The target is an HdeA/HdeB family protein from Thauera: MKIRPFVCSLALCLGLSAPNAGAEPAQGDEMERARCSGIIDLFVAADPALEKDEQALAAAQDRAYVFLMWAHGYLSGRDGIDFARRPLNQDGITALVGEIYAVCRNDEARLFLDAVKEIR

The starting nanobody, numbered sequentially like the target: DVQLVESGGGLVQAGGSLRLSCAASGFDLSKSHVYWGRQAPGKGREWVSDIFRPVNPAYYASSVKGRFTISRDNAKNTLYLQMNNLKPEDTALYYCVKVSYRGGVKSYVWGQGTQVTVSS

In silico complex, binder last:
Amino acid sequence: MKIRPFVCSLALCLGLSAPNAGAEPAQGDEMERARCSGIIDLFVAADPALEKDEQALAAAQDRAYVFLMWAHGYLSGRDGIDFARRPLNQDGITALVGEIYAVCRNDEARLFLDAVKEIR
Amino acid sequence: DVQLVESGGGLVQAGGSLRLSCAASGFDLSKSHVYWGRQAPGKGREWVSDIFRPVNPAYYASSVKGRFTISRDNAKNTLYLQMNNLKPEDTALYYCVKVSYRGGVKSYVWGQGTQVTVSS
């Protein structure tokens, strides 16, 4: 699955058997059980200003991208595909991070999948 | 040593204002995730406000939105919470929390807190 098409070098494409989720359990199971508190923590861990360990940072960013792409796909299915409204570039992803943070910060115990439904 | 020291609390009449300070030492506040929380008597801890660095706007609990304003002075390494139109239900111990991740391990540093009491 393409996460960053312009950053996929030959070494990255050949070396990746799966996104490095920091030795996490099966990813499908993770999505169903993810709470907003865990998503907030993940977004903090994925911030290059806050995490200086390059390997831990990359793992957190890869995991964060899984949740972001799912949320983007859900919202596009709900609202209709509109890349002018929700671009798949740095600015669009940053905006989506902010939208998820806003709905998740006010109810950290709720499931991520439920919180995304509230994004306008 | 990493420390957070809150100040500016006190007794104030309903409708009044207070400005809280959270002085940080031992780390760079601008490169950290620090939030305001509060705990009312006999109640659990409640997140109040933070500045979420990746997108940089302020975020607020719904109960305080429009009345409280968070700000940061990087030169003084201090986080502020301006509280306007205070209500008796805002009575609580207000504290700062630093949250960090290192290699997937979450850690917290708590301030001692500053008491805010709002009389009716």
């Amino acid at each position: 699955m393409k996460i960053r098409p312009f950053v996929c070098s030959l070494a990255l494409c050949l070396g990746l058997s799966a996104p490095n989720a920091g030795a996490e359990p099966a990813q499908g199971d993770e999505m169903e059980r993810a709470r907003c508190s865990g998503i907030i923590d993940l977004f903090v861990a994925a911030d290059p200003a806050l995490e200086k360990d390059e390997q831990a940072l990359a793992a957190a960013q890869d995991r964060a991208y899984v949740f972001l792409m799912w949320a983007h796909g859900y919202l596009s299915g709900r609202d209709g595909i509109d890349f002018a409204r929700r671009p798949l570039n740095q600015d669009g992803i940053t905006a989506l991070v902010g939208e998820i943070y806003a709905v998740c910060r006010n109810d950290e115990a709720r499931l991520f999948l439920d919180a995304v439904k509230e994004i306008r | 040593d990493v420390q957070l020291v809150e100040s500016g609390g006190g007794l104030v009449q309903a409708g009044g204002s207070l400005r809280l300070s959270c002085a940080a030492s031992g780390f760079d506040l601008s490169k950290s995730h620090v939030y305001w929380g509060r705990q009312a008597p006999g109640k659990g801890r409640e997140w109040v406000s933070d500045i979420f660095r990746p997108v940089n706007p302020a975020y607020y609990a719904s109960s305080v939105k429009g009345r409280f304003t968070i700000s940061r002075d990087n030169a003084k390494n201090t986080l502020y919470l301006q509280m306007n139109n205070l209500k008796p239900e805002d009575t609580a111990l207000y504290y700062c929390v630093k949250v960090s991740y290192r290699g997937g391990v979450k850690s917290y540093v708590w301030g001692q807190g500053t008491q805010v009491t709002v009389s009716s």

All structures and binding changes here are computed predictions, not observations.

Q: Is replacing three binder CDR2 residues, F52→I, V55→A and Y59→R, expected to enhance or reduce affinity?

A: It is expected to reduce it greatly, so the starting design remains the reference, the best so far. There, F52 rests against target F43, V97 and Y101, V55 against target T94 and G98, and Y59 against target Y101 and A102. The variant has no reliable pose. Smaller or charged side chains probably cover this largely nonpolar helical surface poorly.

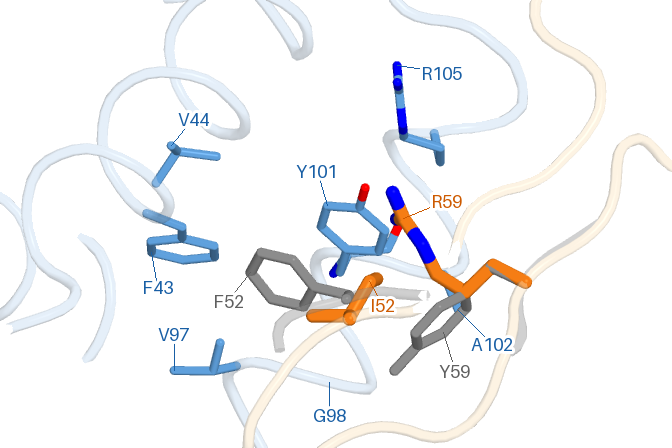
Y59→R and F52→I are overlaid on the reference pose, old side chains gray and new ones orange, with target residues including F43, V97 and Y101 in blue. Here and below, any dashes link polar atoms that lie close in one sampled model; the text follows the consensus of the predictions, so the two can differ.

Q: Tag the H33→L design with one of: better, worse, tie.

A: Predicted worse. In the reference, this CDR1 histidine lies against target V44 and L50. Leucine looks suited to those neighbours, yet the design cannot be placed with confidence, suggesting that hydrophobicity alone does not substitute for histidine's shape or polarity.

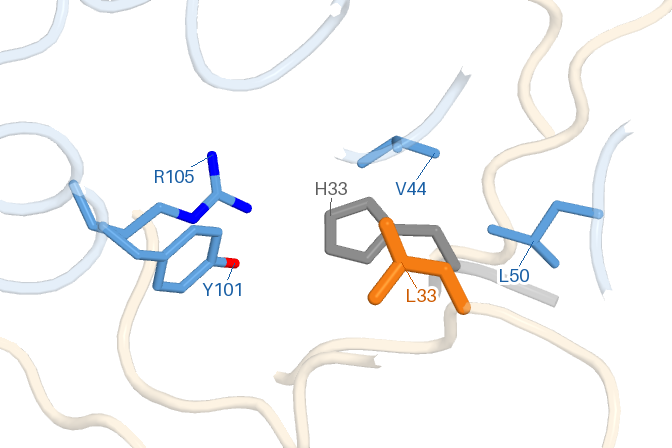
H33→L is shown with target V44, L50, Y101 and R105.

Q: Give me a call on binder replacements Y35→W, R53→Y and Y101→R: keep, cut, or indifferent?

A: Cut; predicted binding worsens. Originally, Y35 in CDR1 grazes target R105, R53 in CDR2 forms a salt bridge with target D47, and binder Y101 in CDR3 meets target A45. The new contacts are uncertain. Tyrosine cannot supply R53's charge, which is one possible cost among the three changes.

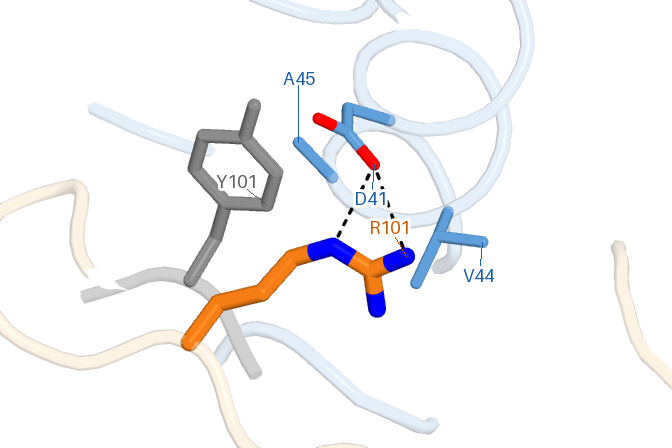
Binder Y101→R appears with target D41, V44 and A45.

Q: Is V55→T expected to be affinity-enhancing or affinity-reducing?

A: Expected to be reducing. Threonine keeps valine's branched shape but swaps a methyl for a hydroxyl. In this version of the loop, that polarity may sit less well against target T94 and G98, though no dependable pose confirms it.

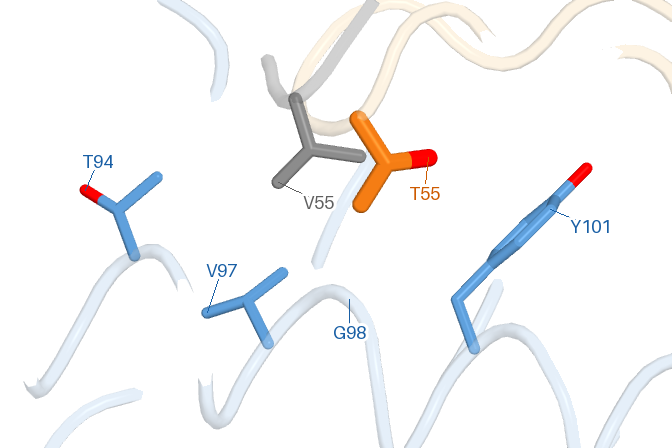
V55→T is drawn beside target T94, V97, G98 and Y101.

Q: Which tag fits H33→V, Y35→E and D50→L together: better, worse, or tie?

A: Worse, by prediction. Binder D50 in CDR2 hydrogen-bonds to target Y101 and forms a salt bridge with target R105, and leucine's side chain can do neither. The design also removes the rings beside target V44, L50 and R105. With its pose unresolved, no single replacement can be blamed.

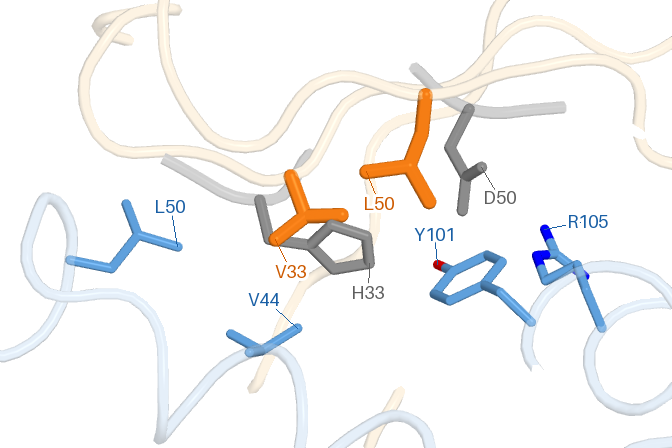
H33→V and D50→L appear with target V44, L50, Y101 and R105.

Q: What is the call on H33→Y, F52→L and V55→L: keep, cut, or indifferent?

A: Cut; modelled binding worsens sharply. All three original residues provide packing, against target V44, V97 and G98 among others. The replacements could also make nonpolar contacts, but no convincing complex emerges, so shape and size probably matter here.

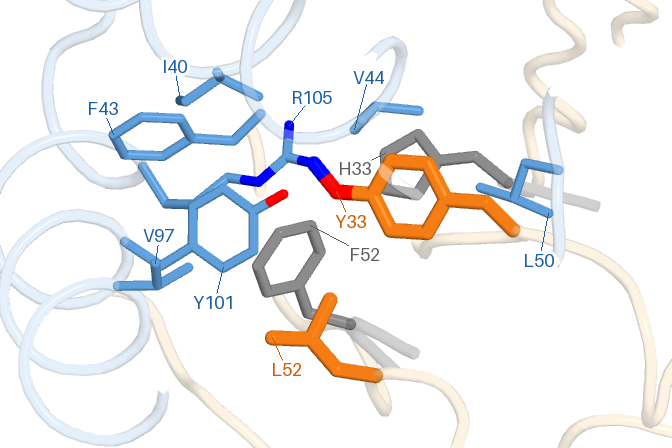
H33→Y and F52→L are shown with target residues including F43, V44, L50 and V97.

Q: Should P54→H be expected to raise or lower affinity?

A: It is expected to lower it greatly. This CDR2 proline touches target D47, the salt-bridge partner of neighbouring binder R53. Histidine's larger, polar ring may fit badly there, although its placement is uncertain.

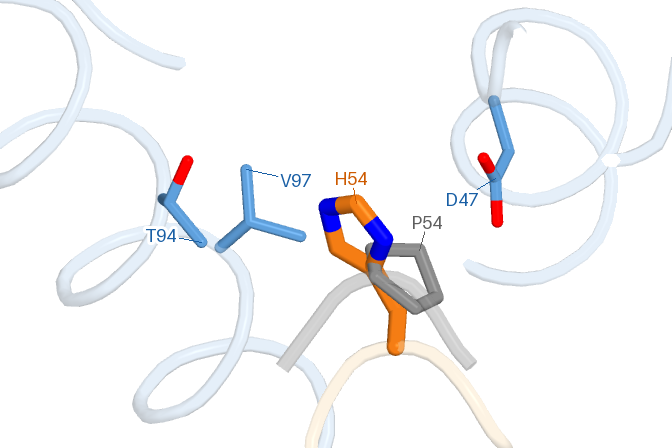
P54→H is drawn with target D47, T94 and V97.

Q: Tag the combination S32→W, H33→D and G103→N: better, worse, or tie.

A: Predicted far worse. In the reference, S32 in CDR1 brushes target L50, and G103 in CDR3 brushes target E51 and A56. The variant has no trustworthy pose. Added bulk at either site could crowd the interface, while aspartate at binder position 33 would bring charge beside nonpolar target V44 and L50.

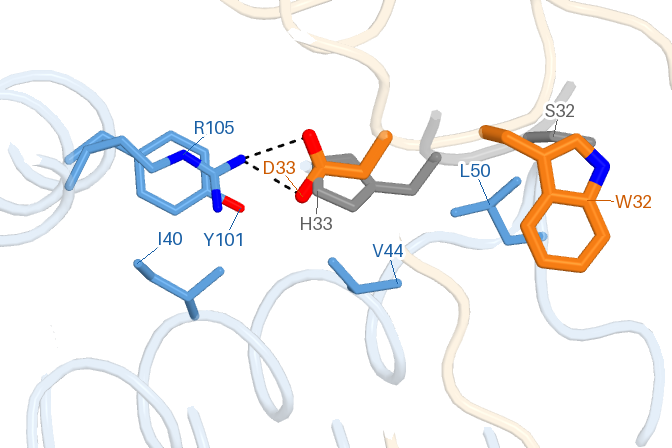
H33→D and S32→W appear with target residues including V44 and L50.

Q: Keep, cut, or indifferent for D50→W, F52→I and V55→H?

A: Cut; computed binding falls steeply. Binder D50's polar links to target Y101 and R105 are removed, along with F52's aromatic ring and the compact valine beside target T94 and G98. Any of these losses could contribute, and the new contacts cannot be assigned.

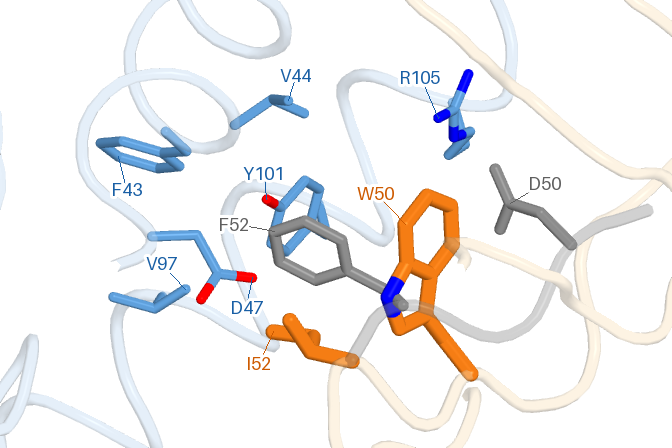
F52→I and D50→W are shown with target residues including F43, V97, Y101 and R105.

Q: Are F52→M, R53→V and Y59→I together expected to enhance or reduce affinity?

A: Expected to reduce it. CDR2 gives up two aromatic rings that contact target Y101, plus the charge that pairs with target D47. Aliphatic side chains plausibly make poor substitutes, though the bound arrangement is unresolved.

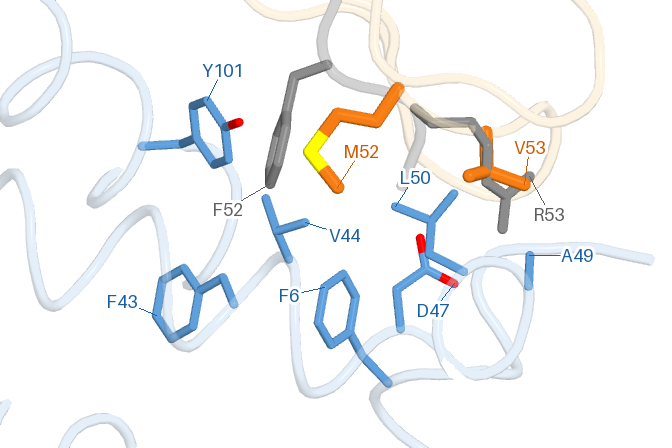
F52→M and R53→V are drawn with target residues including F43, D47, A49 and Y101.

Q: Does Y108→T earn the tag better, worse, or tie?

A: Predicted better, and this design becomes the reference. Neither tyrosine nor threonine at this CDR3 position makes a lasting target contact. Elsewhere, a backbone hydrogen bond between binder Y60 and target N106 disappears. The contacts do not explain the gain.

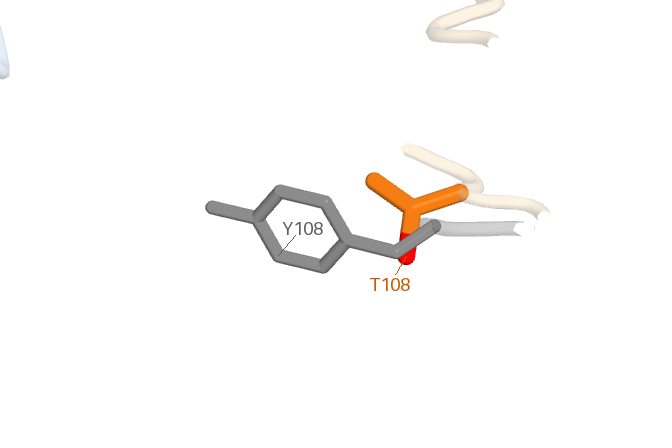
Y108→T is shown with no target residue close enough to draw.

Q: Give me a call on adding D28→T, H33→F and P54→I: keep, cut, or indifferent?

A: Cut; predicted binding is weaker than in the T108 reference. Binder position 28 in CDR1 has no steady contact before or after. F33 meets target V44 and L50 as histidine does, and I54 rests on target D47, which proline only skims in this reference. Binder F52 also gains contact with target V44. This extra packing leaves the decline unexplained.

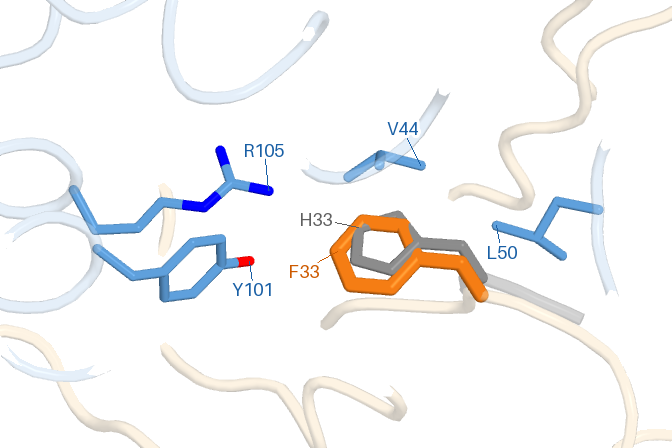
H33→F appears with target V44, L50, Y101 and R105.

Q: Is R102→S expected to be affinity-enhancing or affinity-reducing?

A: Expected to be neither, so the reference retains arginine. Both side chains at this CDR3 position make only glancing contact with target E51. Despite their opposite charges, the arginine and that glutamate apparently gain little from being neighbours.

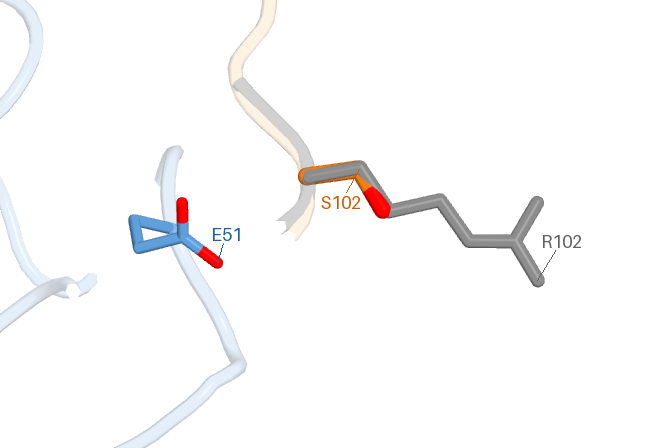
R102→S is drawn beside target E51.

Q: Tag the design carrying H33→F, V99→I and G103→A: better, worse, or tie.

A: Far worse in the prediction. In the reference, binder H33 contacts target V44 and L50, V99 in CDR3 lightly touches the same pair, and G103 makes a backbone hydrogen bond to target E51. The variant cannot be reliably positioned. Enlarging two residues at one patch may crowd it, and alanine may restrict a backbone shape that glycine allows.

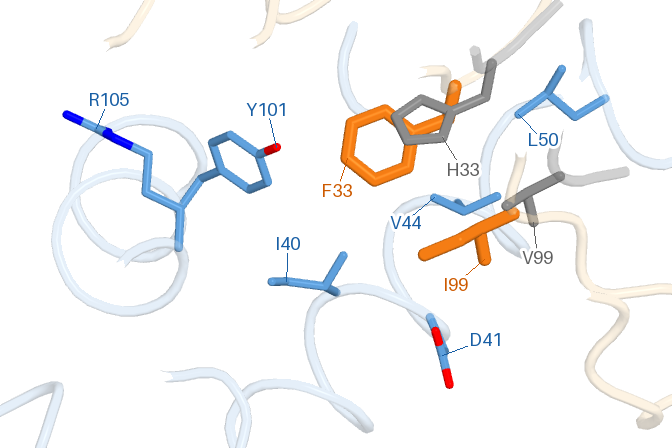
H33→F and V99→I are shown with target residues including D41, V44 and L50.

Q: What is the call on P54→I, V55→T and P57→I: keep, cut, or indifferent?

A: Keep; predicted binding improves greatly, and all three CDR2 replacements join the reference. Where proline skims target D47 and T94, I54 settles against target M1 and D47. T55 touches target T94 and G98 more lightly than valine does, and binder position 57 has no steady contact either way.

Better packing may help, as may the backbone freedom from removing two prolines. However, V55→T loses on its own and P54→I occurs in an earlier losing combination, so the effects may depend on context, and no single replacement can take the credit.

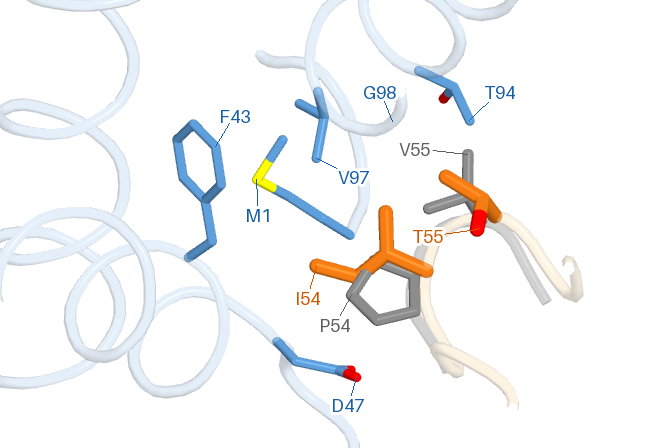
P54→I and V55→T appear with target residues including M1, D47, T94 and G98.

Q: Is D50→W, applied alone to this reference, expected to enhance or reduce affinity?

A: It is expected to reduce it greatly, so aspartate stays. Binder D50 still hydrogen-bonds to target Y101 and pairs with target R105, whereas the tryptophan design yields no credible pose. Together with the earlier leucine and tryptophan combinations, this suggests that the site prefers a small, negatively charged side chain.

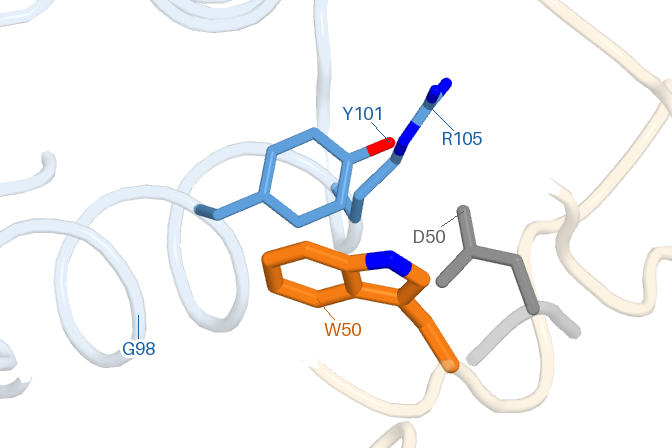
D50→W is drawn with target G98, Y101 and R105.

The best design overall carries P54→I, V55→T, P57→I and Y108→T, has a confidently modelled interface, and is predicted to bind far better than the start: DVQLVESGGGLVQAGGSLRLSCAASGFDLSKSHVYWGRQAPGKGREWVSDIFRITNIAYYASSVKGRFTISRDNAKNTLYLQMNNLKPEDTALYYCVKVSYRGGVKSTVWGQGTQVTVSS

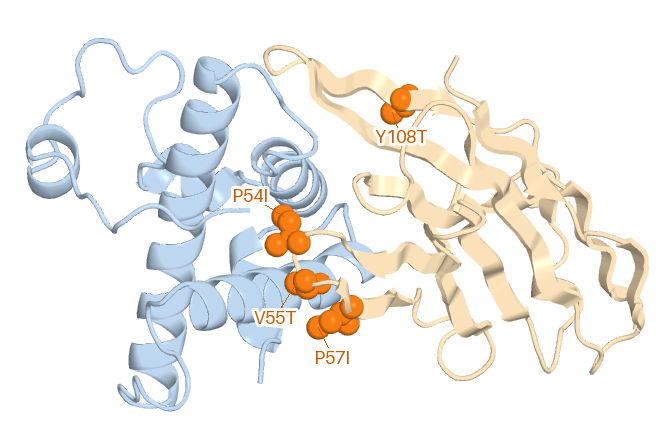
The whole final complex shows the target in pale blue and the binder in pale orange, with side chains that differ from the start as orange spheres.

Against this target, the predictions favor nonpolar packing flanked by matched charges. In CDR2, that means a small acid at 50 for target Y101 and R105, aromatic rings at 52 and 59 along the target helix from V97 to A102, and a positive charge at 53 for target D47. Of these, only position 50 is tested alone. Isoleucine at 54 is favored in the company of binder T55 and I57, and histidine at 33 remains the preferred partner for target V44.

In CDR3, binder Y101 hydrogen-bonds to the backbone of target D41 and lies against target V44, A45 and E51. Binder G103 and G104 offer backbone hydrogen bonds to target E51, K106 pairs with target D41, and threonine is favored at 108 without steady contact. From the framework, W47 contacts target R105 and S62 makes a backbone hydrogen bond to target N106.

The predictions disfavor tryptophan at binder position 50, histidine at 54, leucine at 33 and threonine at 55 on its own, as well as combinations that strip the CDR2 aromatic rings or enlarge G103.